# An antibody Fv against an actinomycete carrier domain

The binder covers a largely helical surface of a carrier domain-containing protein from Actinomycetes, where hydrophobic side chains lie among charged ones and beside neighbouring loops. All structures and binding outcomes here come from a model's predictions, and none from an assay.

Target: MEDITVVVAELLEQLASARDVAPDAEPSQIIVSSLDQMRFLVGLEERLDVMLDIGDVLPFDLSGRDALVASVRELLAESGVLS

Starting Fv: VH: QVQLPESGPRLVKPSETLSLTCSVSGESVSSRDALWTWIRQHPGKGLEWIGNIYLPRNTLYSPSLKTRLTISIDTSKNQFYLRLNSATAADTAVYYCARFGDSYDEDTGTLVPVAVWGQGTTVTVSS VL: DIVMTQSPLSLPVTPGEPASISCRSSQSLERSDGIYLLDWYLQKPGQSPQLLIYLASNRASGVPDRFSGSGSGTYFTLKISRVEAEDVGVYYCMQSFQIPYTFGQGTKVEIK

Here is the predicted structure of the unmutated complex.
Amino acid sequence: MEDITVVVAELLEQLASARDVAPDAEPSQIIVSSLDQMRFLVGLEERLDVMLDIGDVLPFDLSGRDALVASVRELLAESGVLS
Amino acid sequence: QVQLPESGPRLVKPSETLSLTCSVSGESVSSRDALWTWIRQHPGKGLEWIGNIYLPRNTLYSPSLKTRLTISIDTSKNQFYLRLNSATAADTAVYYCARFGDSYDEDTGTLVPVAVWGQGTTVTVSS
Amino acid sequence: DIVMTQSPLSLPVTPGEPASISCRSSQSLERSDGIYLLDWYLQKPGQSPQLLIYLASNRASGVPDRFSGSGSGTYFTLKISRVEAEDVGVYYCMQSFQIPYTFGQGTKVEIK
Repeated sequence: MEDITVVVAELLEQLASARDVAPDAEPSQIIVSSLDQMRFLVGLEERLDVMLDIGDVLPFDLSGRDALVASVRELLAESGVLS
Repeated sequence: QVQLPESGPRLVKPSETLSLTCSVSGESVSSRDALWTWIRQHPGKGLEWIGNIYLPRNTLYSPSLKTRLTISIDTSKNQFYLRLNSATAADTAVYYCARFGDSYDEDTGTLVPVAVWGQGTTVTVSS
Repeated sequence: DIVMTQSPLSLPVTPGEPASISCRSSQSLERSDGIYLLDWYLQKPGQSPQLLIYLASNRASGVPDRFSGSGSGTYFTLKISRVEAEDVGVYYCMQSFQIPYTFGQGTKVEIK
């Protein structure tokens, strides 16, 4: 399994570049709009070669990088990707 | 120029499924810059966001509708769909499909937020 | 849900005079870089809504200079510096900060 912390950091860097924001900025500065969150989700799916079901609520905790990584791990566990 | 005509039955019986199609032209429904969106306007009331789909599989639904709601894409037809099960009179509304997200703005040379709405289609849920 | 409250709900206007519509959100719409995720739409009679203002203060393509948006935090204003007959319709604010995305109740602008 790829290191989820590294995957999240790389996706944040890509999104930050598209938004002209520092790559080490807080997640809330990088992922703001619903479109940004969908780009992040699709980036996770592509990077991990999986399908993820977020339902009707945006699952990502943007309050900090550790919180974001934790919410990503929860989503992966709920989707049957992590064992 | 993106165009988004809606189509589907105008009358739906209670307990049946409300099904609508949005036919997209001018852009692929697989665009990474677009949120393909359904919004409705109830008689004498304001606008209600229903949900959106990003690429073929990534959906967001209004929590109040989520248990009855499916939004899906057919990339070969360049269409996206609304399916709302167990219809009631409260689902009577004008339904709009819309393209939200970003578009390239030639004047600024950057992506800027845009919204393009279809013309709307009235659906009545009645016996 | 974020509740969006517009005032006034009905706004009779005289052509050539200014008009102002307010929109209040139940919580802040501020992105970390100071951008506000608040849009304004106009629904003219018999038409679908059209985008007027995005990100609180930016005019959409083709929108005349007489329209301006401003505000911060939880309080936002749409201004029309000189109302014209074509400006009649229902104005909505919408937040895209969190789901469900929500609209204000609308402000009906009409010529008195």

Residues are numbered sequentially along each chain, not by an antibody scheme. Each step modifies the incumbent, the best design so far, and is compared with it.

## 1. Heavy Gly101Ser and heavy Thr110Lys

In CDR-H3, Gly101 grazes target Leu35, while Thr110 has no stable contact. The predicted binding call is a gain, and both substitutions are kept. Neither adds a contact itself, so the benefit may be indirect: heavy Leu111 now meets target Arg19 and light Ser32 reaches target Asp61 and Leu62, although heavy Lys66 loses its salt bridge to target Asp56.

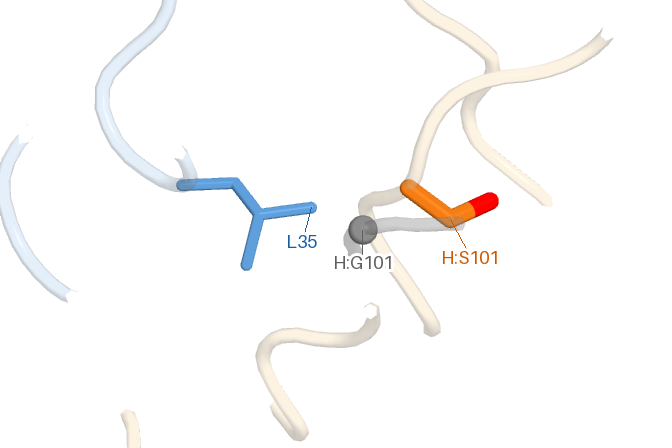
Heavy Gly101Ser beside target Leu35, with the old side chain gray, the new one orange and target residues blue. In every panel, a dashed line is a polar contact in that particular model; only those that persist from model to model count as bonds in the text.

## 2. Heavy Leu35Ile and heavy Tyr54Trp

Heavy Leu35 (CDR-H1) rests on target Ser34, Leu35 and Met38, and Tyr54 (CDR-H2) on target Leu35, Met38, Arg39 and Val42. Per the model, the pair probably lowers affinity sharply. No reliable pose emerges. Tryptophan may be too bulky here, though either substitution could be responsible.

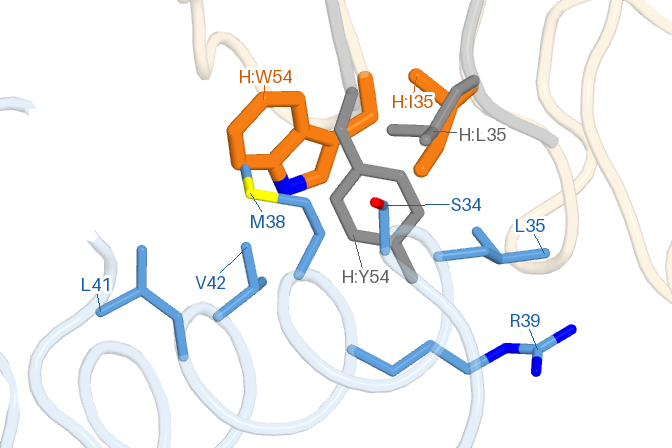
Heavy Tyr54Trp and Leu35Ile, laid onto the earlier pose, near target Leu35, Met38, Arg39 and Val42.

## 3. Heavy Asn58His and light Gln98Glu

Asn58 (CDR-H2) touches target Val42 and hydrogen-bonds to Glu45; Gln98 (CDR-L3) lies against target Asp56 and Val57. In our computational screen, these substitutions are predicted to strengthen binding, and both enter the incumbent. His58 keeps the hydrogen bond while packing against target Met38 and Leu41, plausibly suiting this mixed surface. Glu98 loses contact, and heavy Lys66 regains its salt bridge.

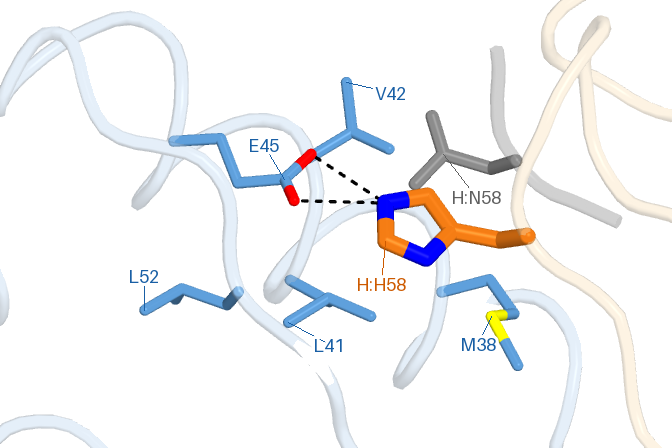
Heavy Asn58His with target Met38, Leu41, Val42 and Glu45.

## 4. Heavy Asp33Gln and light Ser32Asn

Asp33 (CDR-H1) forms a salt bridge with target Arg39, and Ser32 (CDR-L1) touches target Ser63. The computed call on binding is a loss. Gln33 only hydrogen-bonds to Arg39, and Asn32 bonds to target Ser28. Giving up the charge pair is a likely cost.

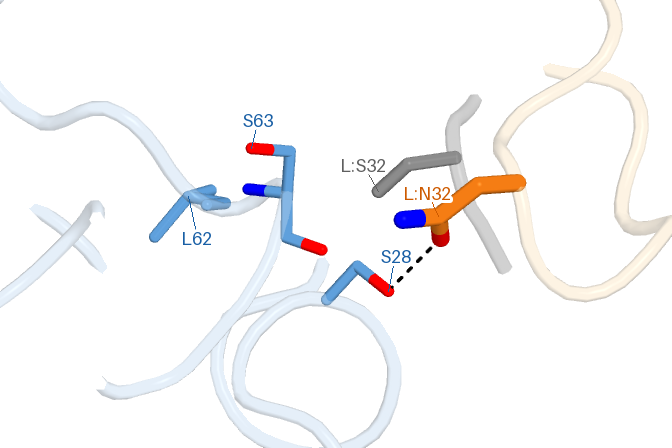
Light Ser32Asn with target Ser28, Leu62 and Ser63, the old binder laid onto the new pose.

## 5. Heavy Arg32Ala and light Leu55Gly

Arg32 (CDR-H1) pairs with target Glu46, while Leu55 (CDR-L2) brushes target Val32. The model suggests that affinity probably falls. Ala32 only skims target Leu35 and Arg39, and Gly55 makes no lasting contact. The missing salt bridge may explain the decline.

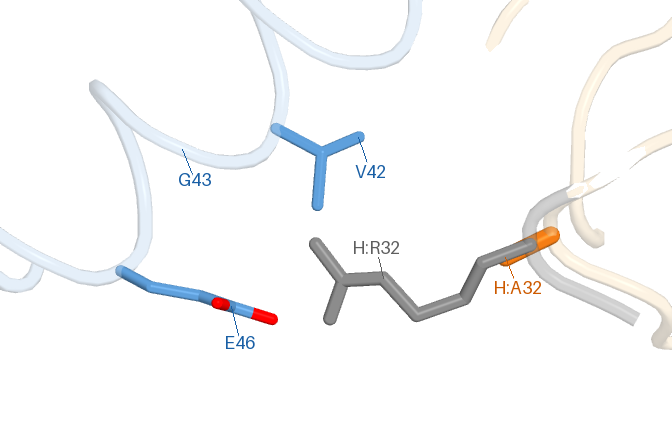
Heavy Arg32Ala near target Val42, Gly43 and Glu46.

## 6. Heavy Tyr54Glu and light Ile99Lys

Tyr54 covers the patch around target Met38 and Val42; Ile99 (CDR-L3) scarcely reaches target Asp56. Our screen predicts much weaker binding. The model finds no convincing pose, so contacts cannot be read, but placing a carboxylate against hydrophobic side chains is probably costly.

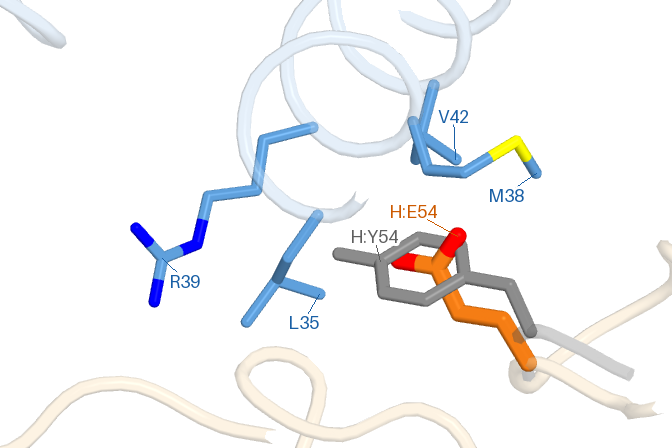
Heavy Tyr54Glu with target Leu35, Met38, Arg39 and Val42.

## 7. Heavy Arg32Val and heavy Tyr104Asp

Arg32 supplies the salt bridge to target Glu46, and Tyr104 (CDR-H3) grazes target Asp20. The predicted call is a large loss of binding. Like alanine, Val32 cannot pair with Glu46, which suggests the positive charge matters. Asp104 has no stable contact and may add to the penalty by bringing negative charge near Asp20.

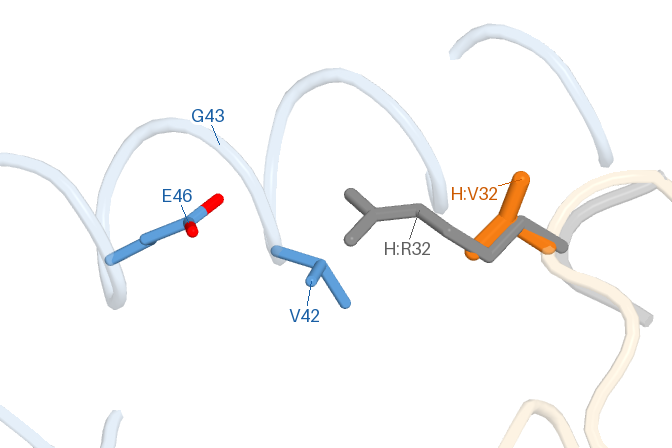
Heavy Arg32Val near target Val42, Gly43 and Glu46.

## 8. Heavy Leu35Ile and heavy Leu111Tyr

Heavy Leu35 now packs against target Ser34 and Leu35, and Leu111 (CDR-H3) against target Arg19. Per the model, affinity probably stays about the same, so the incumbent stands. Both new residues keep those partners. Isoleucine's apparent tolerance here points to Tyr54Trp as the likelier problem in step 2.

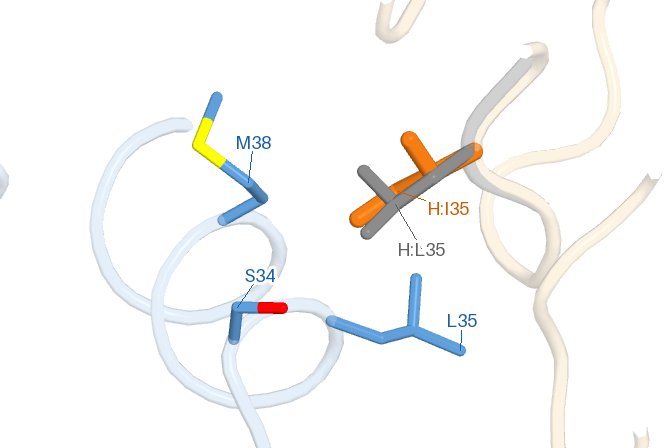
Heavy Leu35Ile with target Ser34, Leu35 and Met38.

## 9. Heavy Asp102Asn and heavy Tyr104Leu

Asp102 (CDR-H3) bridges target Arg19 and Arg39 but sits near the like-charged Asp36; Tyr104 brushes target Asp20. In our computational screen, the pair is predicted to weaken binding. Asn102 hydrogen-bonds to Asp36 but forfeits the salt bridges, and Leu104 loses contact. Attraction to the arginines seems to outweigh the repulsion.

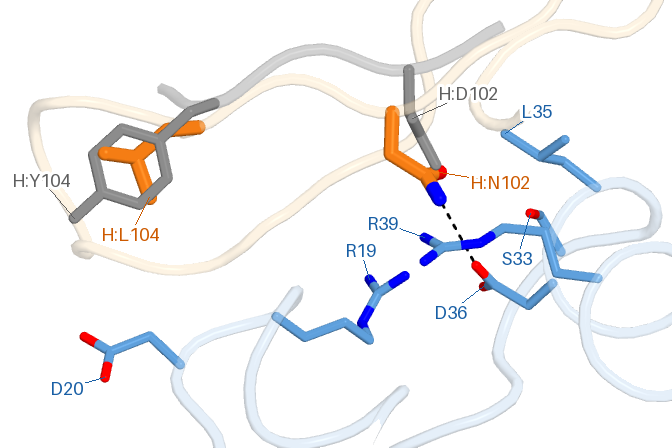
Heavy Asp102Asn and Tyr104Leu with target Arg19, Asp20, Asp36 and Arg39.

## 10. Heavy Tyr54Phe and heavy His58Tyr

Tyr54 spans target Leu35, Met38, Arg39 and Val42, while His58 touches target Met38 and Leu41 and bonds to Glu45. The modelled binding call is a loss. Phe54 no longer touches Arg39; Tyr58 keeps the hydrogen bond but trades Met38 for Val42 and Glu45 packing. Either the missing hydroxyl or the larger ring could be at fault.

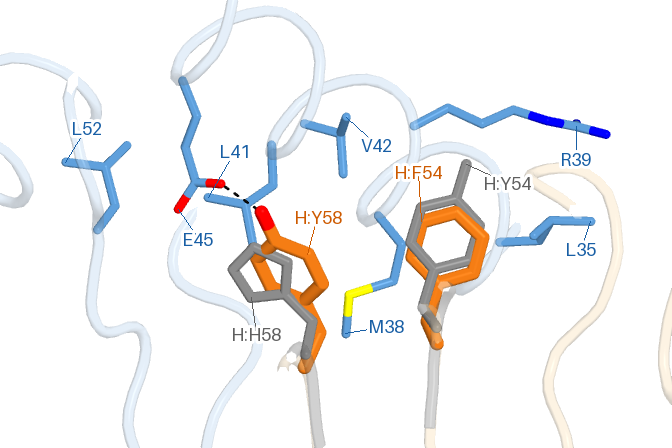
Heavy Tyr54Phe and His58Tyr with target Met38, Arg39, Leu41, Val42 and Glu45.

## 11. Heavy His58Lys and heavy Asp102Trp

His58 hydrogen-bonds to target Glu45, and Asp102 pairs with target Arg19 and Arg39. According to the model, affinity probably drops steeply. Lys58 gains a salt bridge to Glu45 but leaves target Met38. Trp102 lies against target Arg19, Val32 and Ser33, which apparently does not make up for the lost acid.

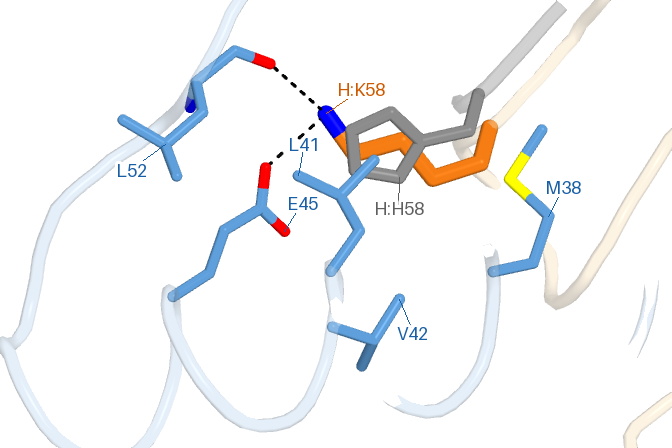
Heavy His58Lys with target Met38, Leu41, Glu45 and Leu52.

## 12. Heavy Ala34Ile and heavy His58Lys

Ala34 (CDR-H1) skims target Leu35, and His58 sits on target Met38 and Leu41. Our screen predicts far weaker binding. Ile34 adds no contact, while Lys58 again pairs with target Glu45, this time leaving Leu41. Lysine may fit less well than histidine's ring despite the salt bridge, though neither lysine variant isolates it.

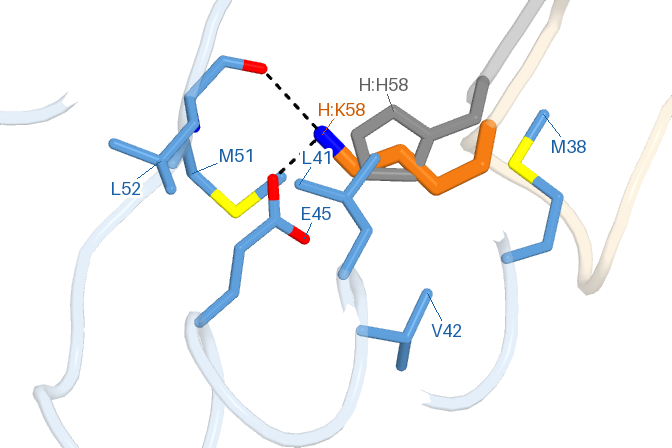
Heavy His58Lys with target Met38, Leu41, Val42, Glu45 and Leu52.

## 13. Heavy Ser30Thr and light Leu37Phe

Neither Ser30 (CDR-H1) nor Leu37 (CDR-L1) contacts the target consistently. The computed binding call is a gain, and both are carried forward. Thr30 stays clear, Phe37 just reaches target Val32, and heavy Asp102 loses its bridge to target Arg19. The larger ring may help, but these contacts hardly explain the result.

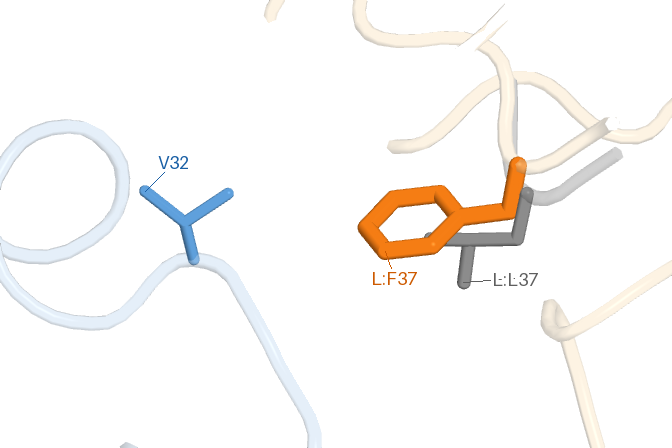
Light Leu37Phe beside target Val32.

## 14. Heavy Asp33Leu and heavy Leu60Phe

Asp33 pairs with target Arg39; Leu60 (CDR-H2) nestles against target Met38, Asp56, Val57 and Leu58. Per the model, this probably lowers affinity greatly. Leu33 merely brushes target Leu35 and Arg39, and Phe60 exchanges Val57 for Ile54. As in step 4, the lost salt bridge is a likely contributor.

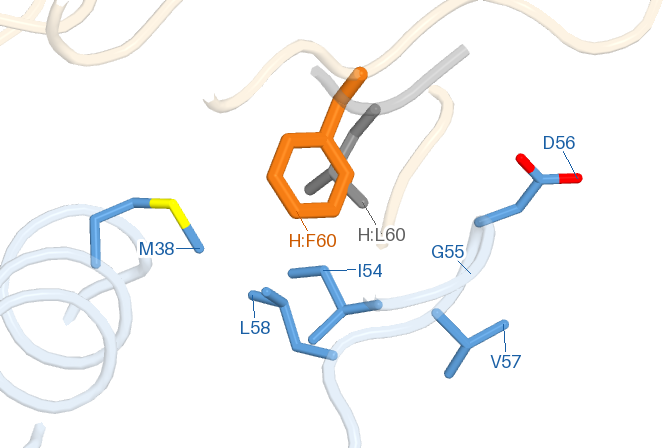
Heavy Leu60Phe with target Met38, Ile54, Asp56, Val57 and Leu58.

## 15. Heavy Ala34Val and light Arg31Asp

Ala34 grazes target Leu35, and Arg31 (CDR-L1) hydrogen-bonds to the backbone of target Val32. In our computational screen, binding is predicted to weaken severely. Asp31 loses that bond and only skims target Ser28, and an acid may suit this acidic target poorly. Val34 adds nothing and, like isoleucine earlier, may crowd its own loop.

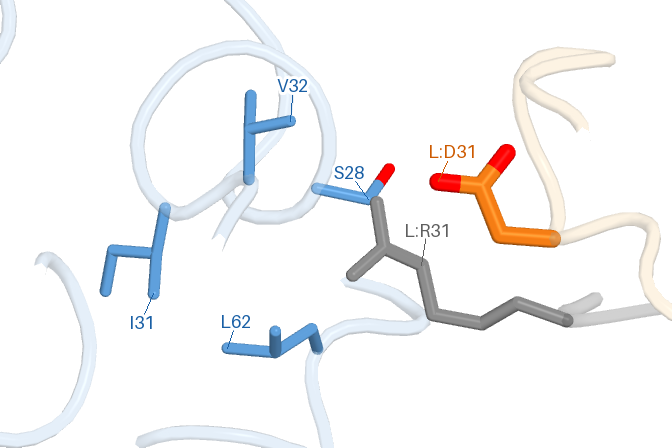
Light Arg31Asp near target Ser28, Val32 and Leu62.

## 16. Heavy Leu60Val and heavy Asp102Glu

Leu60 packs between target Met38 and the Asp56–Leu58 loop, while Asp102 pairs with target Arg39. The predicted call is a loss of binding. Glu102 keeps that bridge and reaches target Arg19 and Leu35, but Val60 has only glancing contact with Met38 and Asp56. The shorter side chain at 60 is the likelier cause.

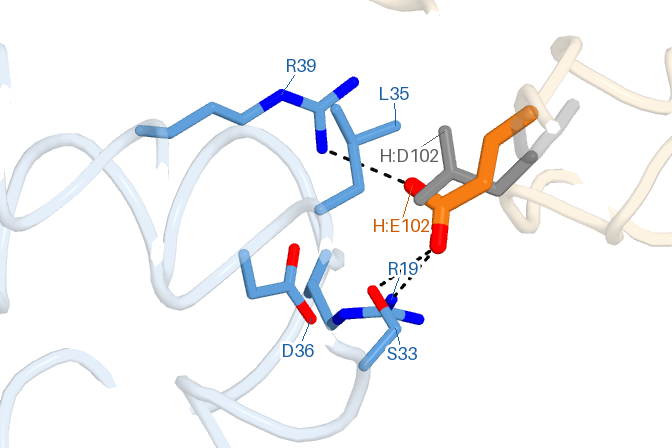
Heavy Asp102Glu with target Arg19, Leu35, Asp36 and Arg39.

## 17. Heavy Pro56Gly and heavy Tyr61Arg

Pro56 and Tyr61, both in CDR-H2, make no lasting target contact. The model indicates that affinity probably rises, and both join the incumbent. Arg61 packs against target Asp56, forming a salt bridge and a backbone hydrogen bond. That is the most direct explanation, although Gly56, still out of contact, may let the loop adjust.

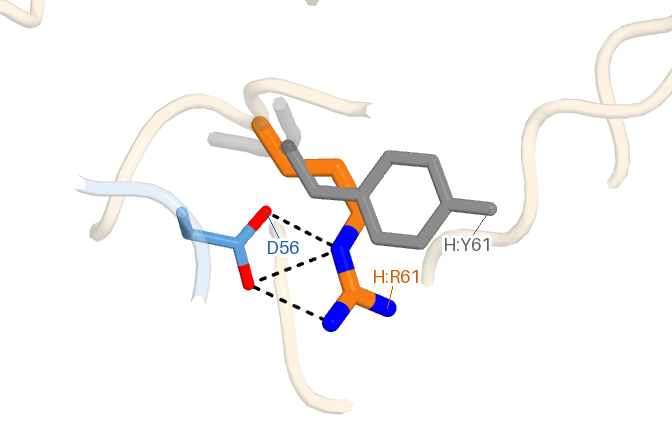
Heavy Tyr61Arg beside target Asp56.

## 18. Heavy Leu60Asn and light Phe37Leu

Leu60 sits against target Met38 and the Asp56–Leu58 loop, and Phe37 now packs on target Val32. Our screen predicts much weaker binding. Asn60 only brushes its surroundings, and the restored Leu37 loses Val32. Reduced hydrophobic packing at either site could account for this.

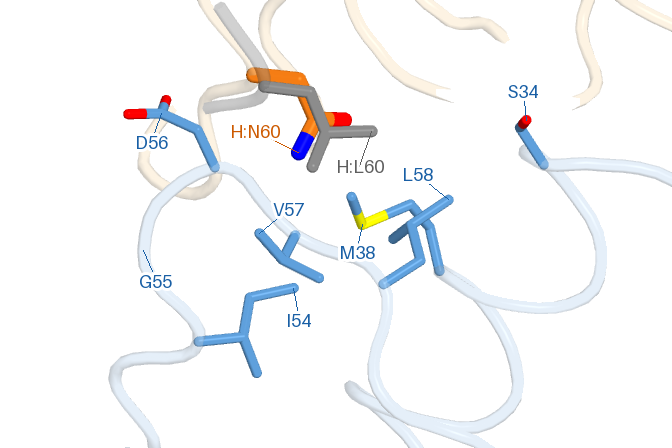
Heavy Leu60Asn with target Met38, Asp56, Val57 and Leu58.

## The resulting design

The best design comes from step 17, with a confidently modelled interface and far better predicted binding than the start. It carries heavy Ser30Thr, Pro56Gly, Asn58His, Tyr61Arg, Gly101Ser and Thr110Lys, plus light Leu37Phe and Gln98Glu.

Final Fv: VH: QVQLPESGPRLVKPSETLSLTCSVSGESVTSRDALWTWIRQHPGKGLEWIGNIYLGRHTLRSPSLKTRLTISIDTSKNQFYLRLNSATAADTAVYYCARFSDSYDEDTGKLVPVAVWGQGTTVTVSS VL: DIVMTQSPLSLPVTPGEPASISCRSSQSLERSDGIYFLDWYLQKPGQSPQLLIYLASNRASGVPDRFSGSGSGTYFTLKISRVEAEDVGVYYCMQSFEIPYTFGQGTKVEIK

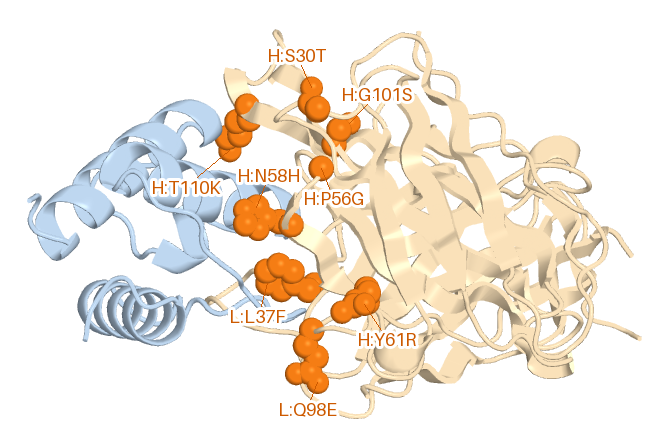
The final complex, with the target pale blue, the binder pale orange and side chains that differ from the start as orange spheres.

## What this target wants

Because substitutions come in pairs, each preference is an inference. The predictions favor a closely fitted core over target Leu35, Met38, Leu41, Val42 and the Asp56–Leu58 loop: tyrosine at heavy 54, histidine at heavy 58 (also bonding to Glu45), leucine at heavy 60, and leucine or isoleucine at heavy 35. Light Phe37 extends the packing to target Val32.

Around that core they favor complementary charges: heavy Arg32 for target Glu46, heavy Asp33 and an acid at heavy 102 for target Arg39, and heavy Arg61 for target Asp56.

They disfavor neutralizing those charges, replacing heavy Tyr54 or Leu60, enlarging heavy Ala34, or making light Arg31 acidic. A new salt bridge is not enough in itself, as both designs with lysine at heavy 58 form one and are still predicted to bind far more weakly.